The target is an NTR domain-containing protein from the nematode Pristionchus, and the sequence used here may be just one domain of it. Its binding site is made of loops, together with the start of the chain. The binder is a helical miniprotein of 72 residues. All structures and binding effects described here are computed rather than measured, and could be mistaken.

Target sequence: MKIVVKPPKETFCDADWVSHIRLLTKEVGELVPGSPQGIENIRYEVEHVEVFKKPTDVDALSTEIFGSSLGDLRLEEGKEYLLCGRVKDGKLSCAACGQVKPEEVYLLVAEWNEIPASFIEEMKNFE

Starting binder: NYLERLKKGMDEKKVAEIKKKVMDLYKEKGKPVAEAEILQISADVLPDESLETVKRYAFYIMDVYRPYLAAN

Co-folded model of the target and the binder:
């Protein structure tokens, strides 16, 4: 099986939302009923510092974002990130393998201070 | 704990093989191993498994061994 890594532009185009966030709180929830053992829902409460992409049918992104302990992004409260994801059941979701980031960033998600200004300017033109 | 729950059902010989290959690649590159490379190594070690299973092994390696990989 060949693992295909999408270019940042393709990842941006596939995402429903893309935002510069500051993480306010991270809450690990209860195990998901019927889920594989060891998988928990994670609720992130964020501040949206700058929104780069959102669904056309909303005025603002929710401040709640949902992820999973499988492929935990390891976001730290008080830090800022470039984060993206989908909308599932009316809720913002994010996942480890679908984050928009410069290719030189090797981790699952890019902390805002790791992102060159040139990448941000380029990203604003991906749509 | 989370890590023990995550690794339940994993083949520990396969986990060890993936870890060794990731560490060997780190030493060869002299710089951090990317998530895509860990995923590819996991896929290569687990050729008959689903993508979801491959991801589970890869994410376990990322979580358990990341501090040690960065220190090497």
């Amino acid at each position: 099986m060949k693992i295909v890594v999408k270019p940042p532009k393709e990842t941006f185009c596939d995402a429903d939302w893309v935002s510069h966030i500051r993480l306010l709180t991270k809450e690990v929830g209860e195990l998901v009923p019927g889920s594989p053992q060891g998988i928990e829902n994670i609720r992130y409460e964020v501040e949206h510092v700058e929104v780069f992409k959102k669904p056309t049918d909303v005025d603002a992104l929710s401040t709640e974002i949902f992820g999973s302990s499988l492929g935990d992004l390891r976001l730290e409260e008080g830090k800022e990130y470039l984060l993206c994801g989908r909308v599932k059941d009316g809720k913002l979701s994010c996942a480890a393998c679908g984050q928009v980031k410069p290719e030189e960033v090797y981790l699952l998600v890019a902390e805002w201070n790791e992102i060159p200004a040139s990448f941000i300017e380029e990203m604003k033109n991906f749509e | 704990n989370y890590l023990e729950r995550l690794k339940k059902g994993m083949d520990e010989k396969k986990v060890a093989e993936i870890k060794k290959k990731v560490m060997d690649l780190y030493k060869e590159k002299g710089k951090p191993v990317a998530e895509a490379e860990i995923l590819q190594i996991s896929a290569d070690v687990l050729p008959d498994e689903s993508l979801e299973t491959v991801k589970r092994y890869a994410f376990y390696i990322m979580d358990v061994y990341r501090p040690y990989l960065a220190a090497n």

In the starting model, the binder's third helix lies along target Met1, Ile3 and Val5. Its fourth helix faces target Leu70, Gly71, Arg74, Ala96 and Cys97 and reaches Leu107 and Leu108. The loop before the third helix rests on target Tyr106, while the first helix touches target Gly38, Glu40 and Ser69. Every mutation is in the binder, and each mutant is made from, and compared with, the best design so far.

For the Phe59→Ser mutant, predicted binding to the target deteriorates. Phe59, on the fourth helix, covers target Leu70, Gly71, Ala96 and Cys97. With serine the binder cannot be placed reliably, so its new contacts are unknown, but a small polar side chain would presumably leave this largely nonpolar patch uncovered.

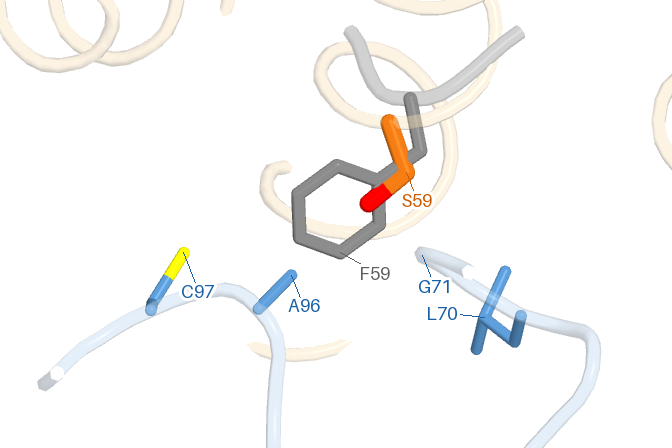
Phe59→Ser beside target Leu70, Gly71, Ala96 and Cys97, with the old side chain gray, the new one orange and target residues blue. Throughout, dashed lines are the polar contacts of just the one model drawn; some don't hold up in repeat predictions, and the text doesn't count them.

The Asp63→Glu substitution is predicted to be about neutral for affinity. Asp63, a turn further along the same helix, forms a salt bridge with target Arg74. Glutamate keeps the charge on a longer arm and might pair in the same way, but the modelled complex is too uncertain to show this. The starting design stays.

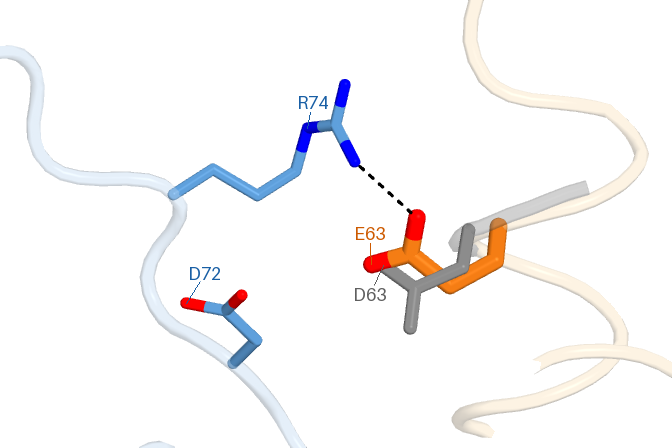
Asp63→Glu with target Asp72 and Arg74.

Binding after Leu39→Phe is expected to weaken. Leu39 sits on the third helix against target Ile3. The mutant yields no dependable arrangement of the two chains; one possibility is that the bulkier, rigid ring does not fit the space that leucine fills.

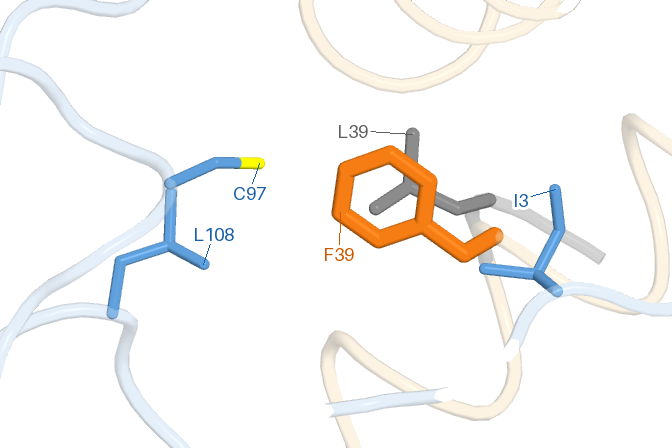
Leu39→Phe with target Ile3, Cys97 and Leu108.

For Gln40→Ala, computed binding deteriorates. Gln40, also on the third helix, hydrogen-bonds to the backbone of target Met1 and Ile3 and leans on Ile3. The mutant's position on the target is unresolved, but a methyl group cannot make those bonds, which suggests that they help hold the target's N-terminus.

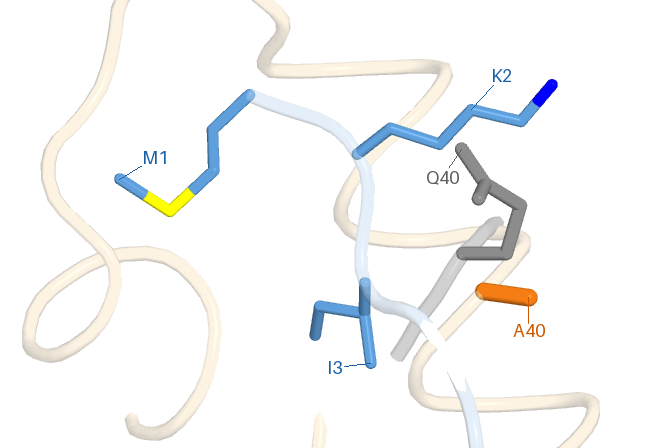
Gln40→Ala with target Met1, Lys2 and Ile3.

The Lys55→Met substitution enhances predicted affinity. Lys55, on the fourth helix, only grazes target Cys97, whereas methionine settles against target Leu70. An uncharged, flexible chain plausibly suits that greasy neighbour better. The binder also shifts: its Glu52 now meets target Gln37, Ile39 and Leu70, while its Tyr2 leaves target Ser69 and its Arg5 loses the salt bridge to target Glu40. The gain may therefore owe something to the whole rearrangement. This mutant becomes the best design so far.

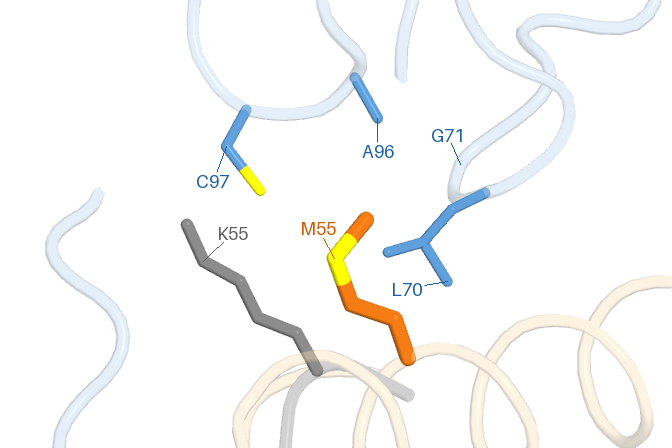
Lys55→Met with target Leu70, Gly71, Ala96 and Cys97.

Modelled binding after Arg66→Lys is weaker. Arg66, late in the fourth helix, lies against target Arg74 and Leu107, despite sharing a positive charge with the former. Lysine makes no lasting contact, and binder Arg56 also loses a hydrogen bond to target Gln37. Arginine's broad, flat guanidinium group may supply packing that lysine cannot.

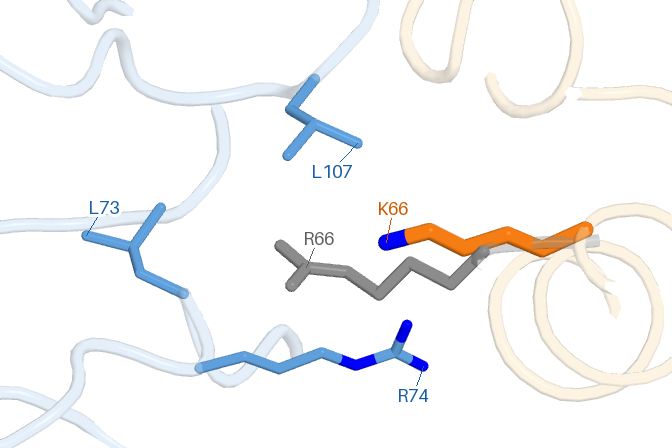
Arg66→Lys with target Leu73, Arg74 and Leu107.

For the Glu52→Thr mutant, predicted binding is essentially unchanged. Glu52, early in the fourth helix, touches target Gln37, Ile39 and Leu70, and the shorter threonine reaches only Leu70. The lost contacts seem to be worth little, and the mutation is not kept.

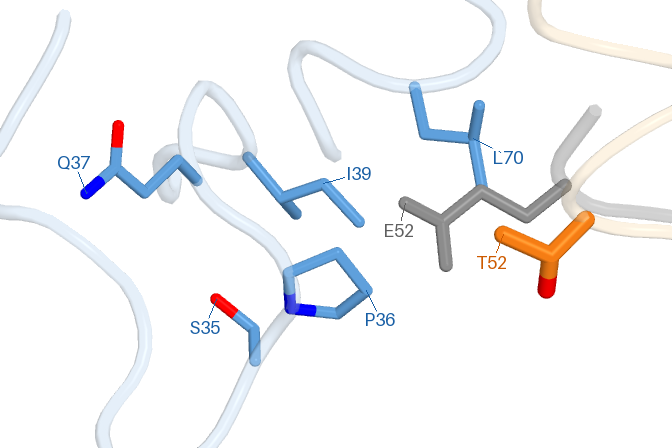
Glu52→Thr with target Gln37, Ile39, Leu70 and nearby residues.

The Ala36→Tyr substitution is computed to enhance affinity. Ala36, on the third helix, scarcely reaches target Val5 and Leu108. Tyrosine extends among target Ile3, Val5, Cys97, Lys101 and Leu108 and hydrogen-bonds to the backbone of Gly98. It appears to fill a vacant hollow, with a ring for the nonpolar walls and a hydroxyl for the backbone. Tyr36 joins Met55 in the best design so far.

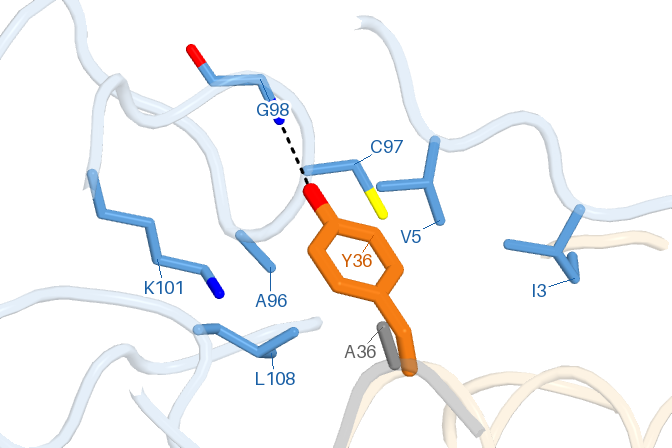
Ala36→Tyr with target Ile3, Val5, Cys97, Gly98, Lys101 and Leu108.

Binding after Glu52→Lys is predicted to remain comparable. Lysine keeps the contacts with target Ile39 and Leu70 and gives up Gln37. With acidic, neutral and basic side chains faring alike, charge seems unimportant at this position. Glu52 stays.

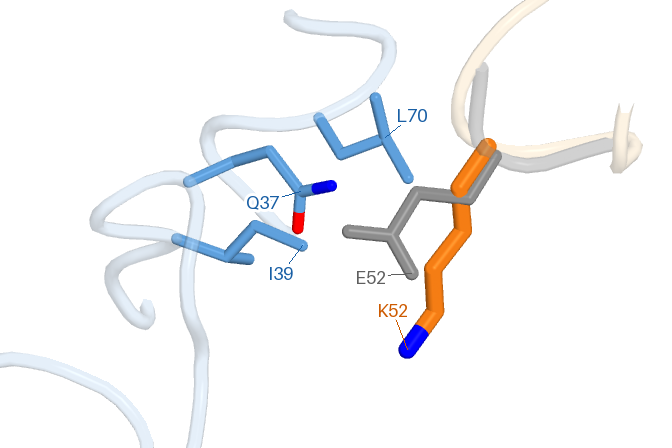
Glu52→Lys with target Gln37, Ile39 and Leu70.

For Phe59→Leu, predicted binding deteriorates sharply. In the best design so far, the phenylalanine ring lies against target Gly71, Arg74, Ala96 and Leu108. Leucine merely brushes target Ser69, Leu70, Asp72 and Arg74. Being hydrophobic is evidently not enough, and the reach and flat face of the ring are probably what this surface needs.

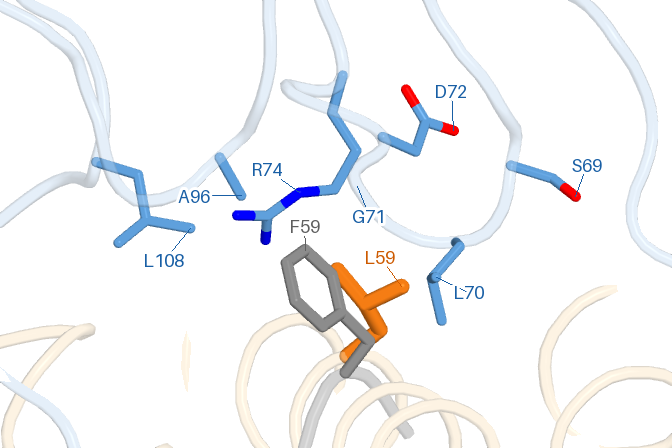
Phe59→Leu with target Ser69 to Asp72, Arg74, Ala96 and Leu108.

The Phe59→Met substitution reduces predicted affinity, though less severely than leucine. Methionine contacts target Gly71 and Asp72 but misses Arg74, Ala96 and Leu108, and binder Tyr36 loses touch with target Cys97. Its flexibility may allow a partial fit, yet serine, leucine and methionine all fall short of the aromatic ring.

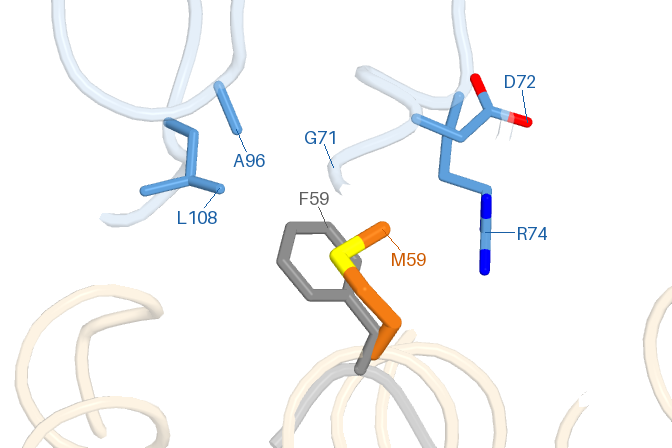
Phe59→Met with target Gly71, Asp72, Arg74, Ala96 and Leu108.

Computed binding after Arg66→Glu is weaker. On charge alone, replacing a positive residue beside target Arg74 with a negative one should help. Instead, glutamate finds no stable partner, while binder Tyr36 parts from target Cys97 and binder Met62 from target Leu108. Since lysine also does worse, arginine's shape and packing seem to matter more than the sign of its charge.

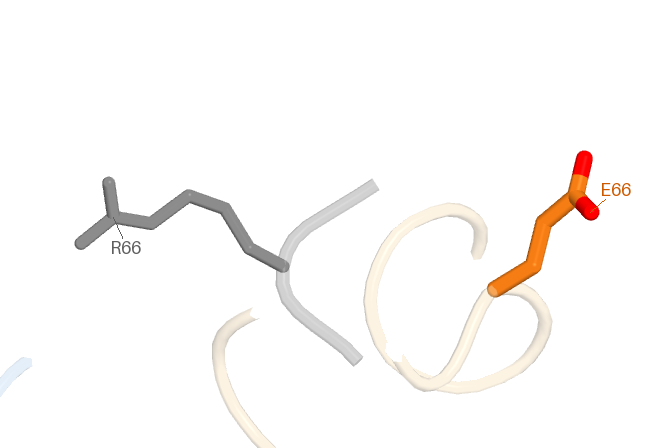
Arg66→Glu, with the old binder overlaid on the new pose and no target residue near enough to draw.

For the Met62→Arg mutant, modelled binding deteriorates greatly. Met62, on the fourth helix, rests against target Arg74 and Leu108. No trustworthy complex emerges with arginine. A likely reason is that it forces a charge against a leucine and close to another positive group, here without any compensating fit.

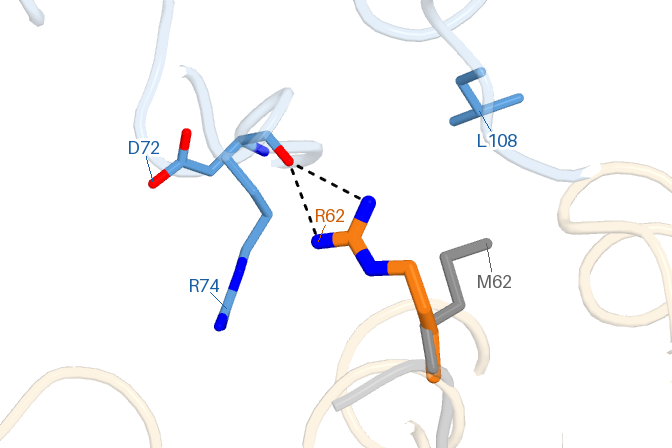
Met62→Arg with target Asp72, Arg74 and Leu108.

The Ala43→Ile substitution is expected to be neutral for affinity. Ala43, on the third helix, touches target Ile3, and isoleucine reaches Met1 as well. Binder Gln40 gains contact with target Lys2, but binder Leu51 loses Met1. This looks like an exchange of contacts with no net benefit, and alanine is retained.

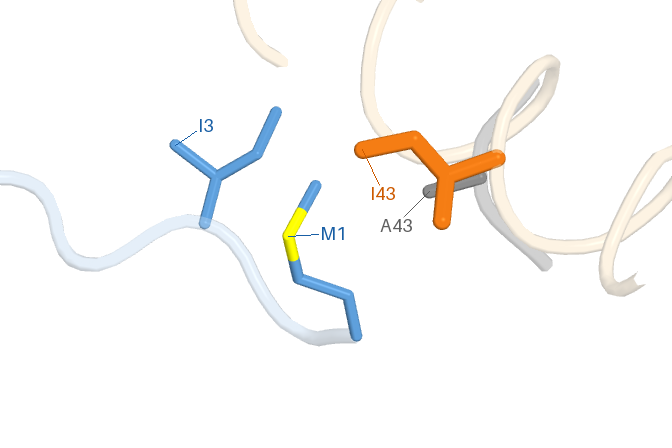
Ala43→Ile with target Met1 and Ile3.

Predicted binding after Ala34→Lys remains comparable. This loop position, just before the third helix, rests on target Tyr106 with either side chain. Lysine adds a hydrogen bond to the backbone of target Glu103, but such a bond from a flexible side chain may be little better than one to water. The mutation is not carried forward.

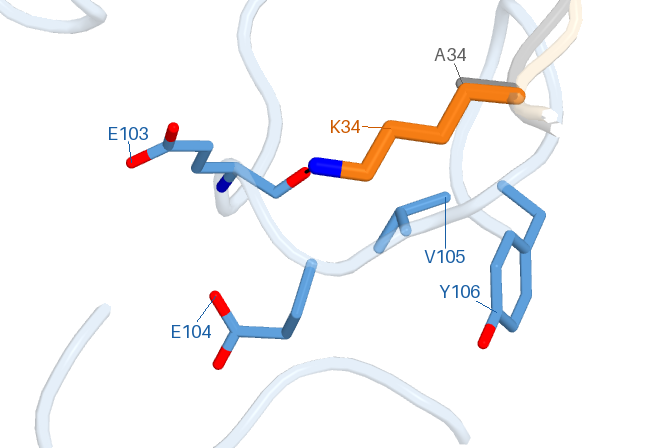
Ala34→Lys with target Glu103, Glu104, Val105 and Tyr106.

For Pro67→Lys, predicted binding improves greatly. Neither residue at this position, near the end of the fourth helix, keeps any contact with the target. Elsewhere, binder Leu69 comes to rest on target Tyr106, and binder Tyr36 loses contact with target Lys101. The contacts alone do not explain so large a gain. Proline lacks the backbone NH that a helix needs for hydrogen bonding, so replacing it may steady the helix end and position Leu69. Lys67 joins Tyr36 and Met55 in the best design so far.

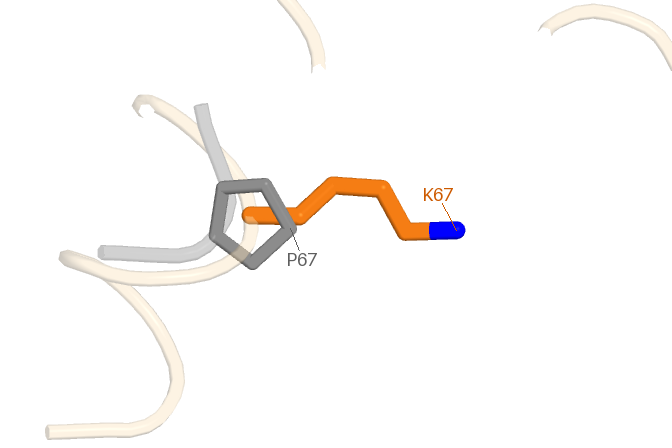
Pro67→Lys, with no target residue close enough to be drawn.

The Arg56→Ser substitution leaves computed affinity about the same. Arg56, on the fourth helix, hydrogen-bonds to the backbone of target Gln37, whereas serine only skims Gln37 and Leu70. Meanwhile, binder Tyr2 meets target Ser69 and binder Val54 meets target Met1. Either the hydrogen bond contributes little or these contacts offset its loss. Arg56 stays.

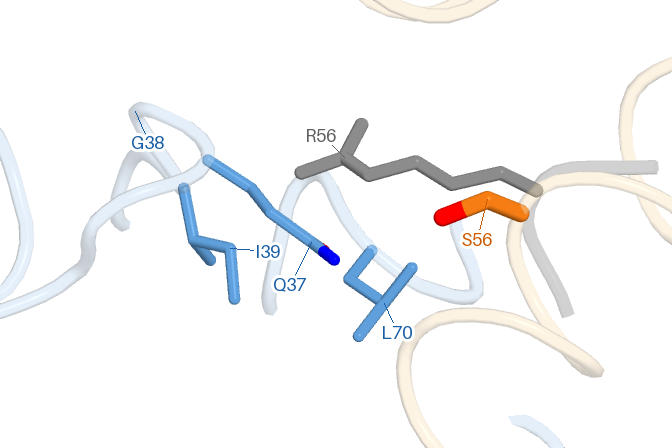
Arg56→Ser with target Gln37, Gly38, Ile39 and Leu70.

Binding after Asp63→Asn is predicted to weaken. Asparagine is nearly the same size as aspartate and still touches and hydrogen-bonds to target Arg74, but it cannot form the salt bridge. Together with the roughly neutral, if structurally uncertain, glutamate result, this points to the negative charge as the useful feature.

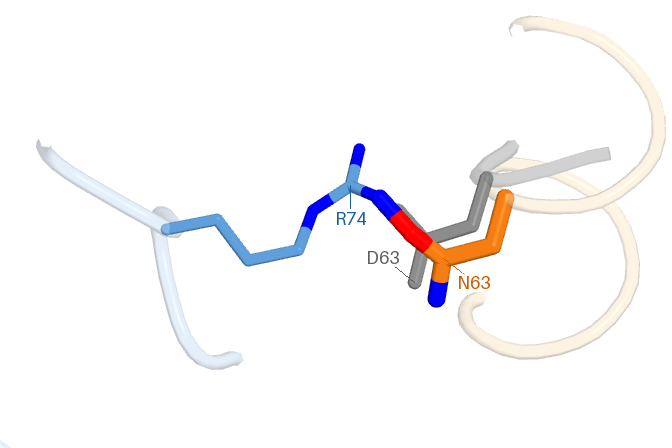
Asp63→Asn with target Arg74.

The best design overall carries Ala36→Tyr + Lys55→Met + Pro67→Lys. It is predicted to bind far better than the starting design, and its interface is modelled with confidence.

Final binder: NYLERLKKGMDEKKVAEIKKKVMDLYKEKGKPVAEYEILQISADVLPDESLETVMRYAFYIMDVYRKYLAAN

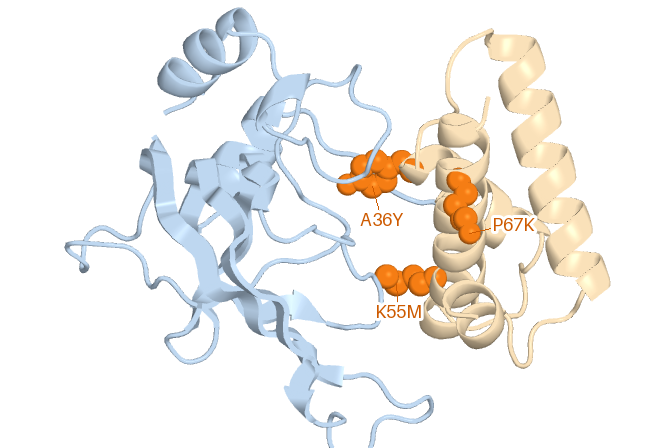
The whole final complex, with the target pale blue, the binder pale orange and the side chains that differ from the start as orange spheres.

For this target, the predictions favor a closely fitted nonpolar centre on the binder's third and fourth helices. They call for tyrosine at binder position 36, among target Val5, Cys97 and Leu108 and bonded to the Gly98 backbone, and for phenylalanine at 59, across target Gly71, Arg74, Ala96 and Leu108. Around these rings, they favor methionine at 55 against target Leu70, methionine at 62 against target Leu108, and leucine at 39 against target Ile3.

The preferred polar side chains are glutamine at binder position 40, for the target's N-terminal backbone, and an acid at 63 and arginine at 66, both beside target Arg74. In the final model, binder Glu35 also pairs with Arg74 and makes a backbone hydrogen bond with target Tyr106, though it is untested by mutation. Lysine is strongly preferred to proline at 67, probably for the sake of the helix. Binder positions 34, 43, 52 and 56 tolerate the substitutions tried, with no predicted gain.

The changes to avoid, as far as the predictions go, are giving up the ring at 59, enlarging 39 to phenylalanine, trimming 40 to alanine, putting arginine at 62, neutralizing 63, and exchanging Arg66 for lysine or glutamate.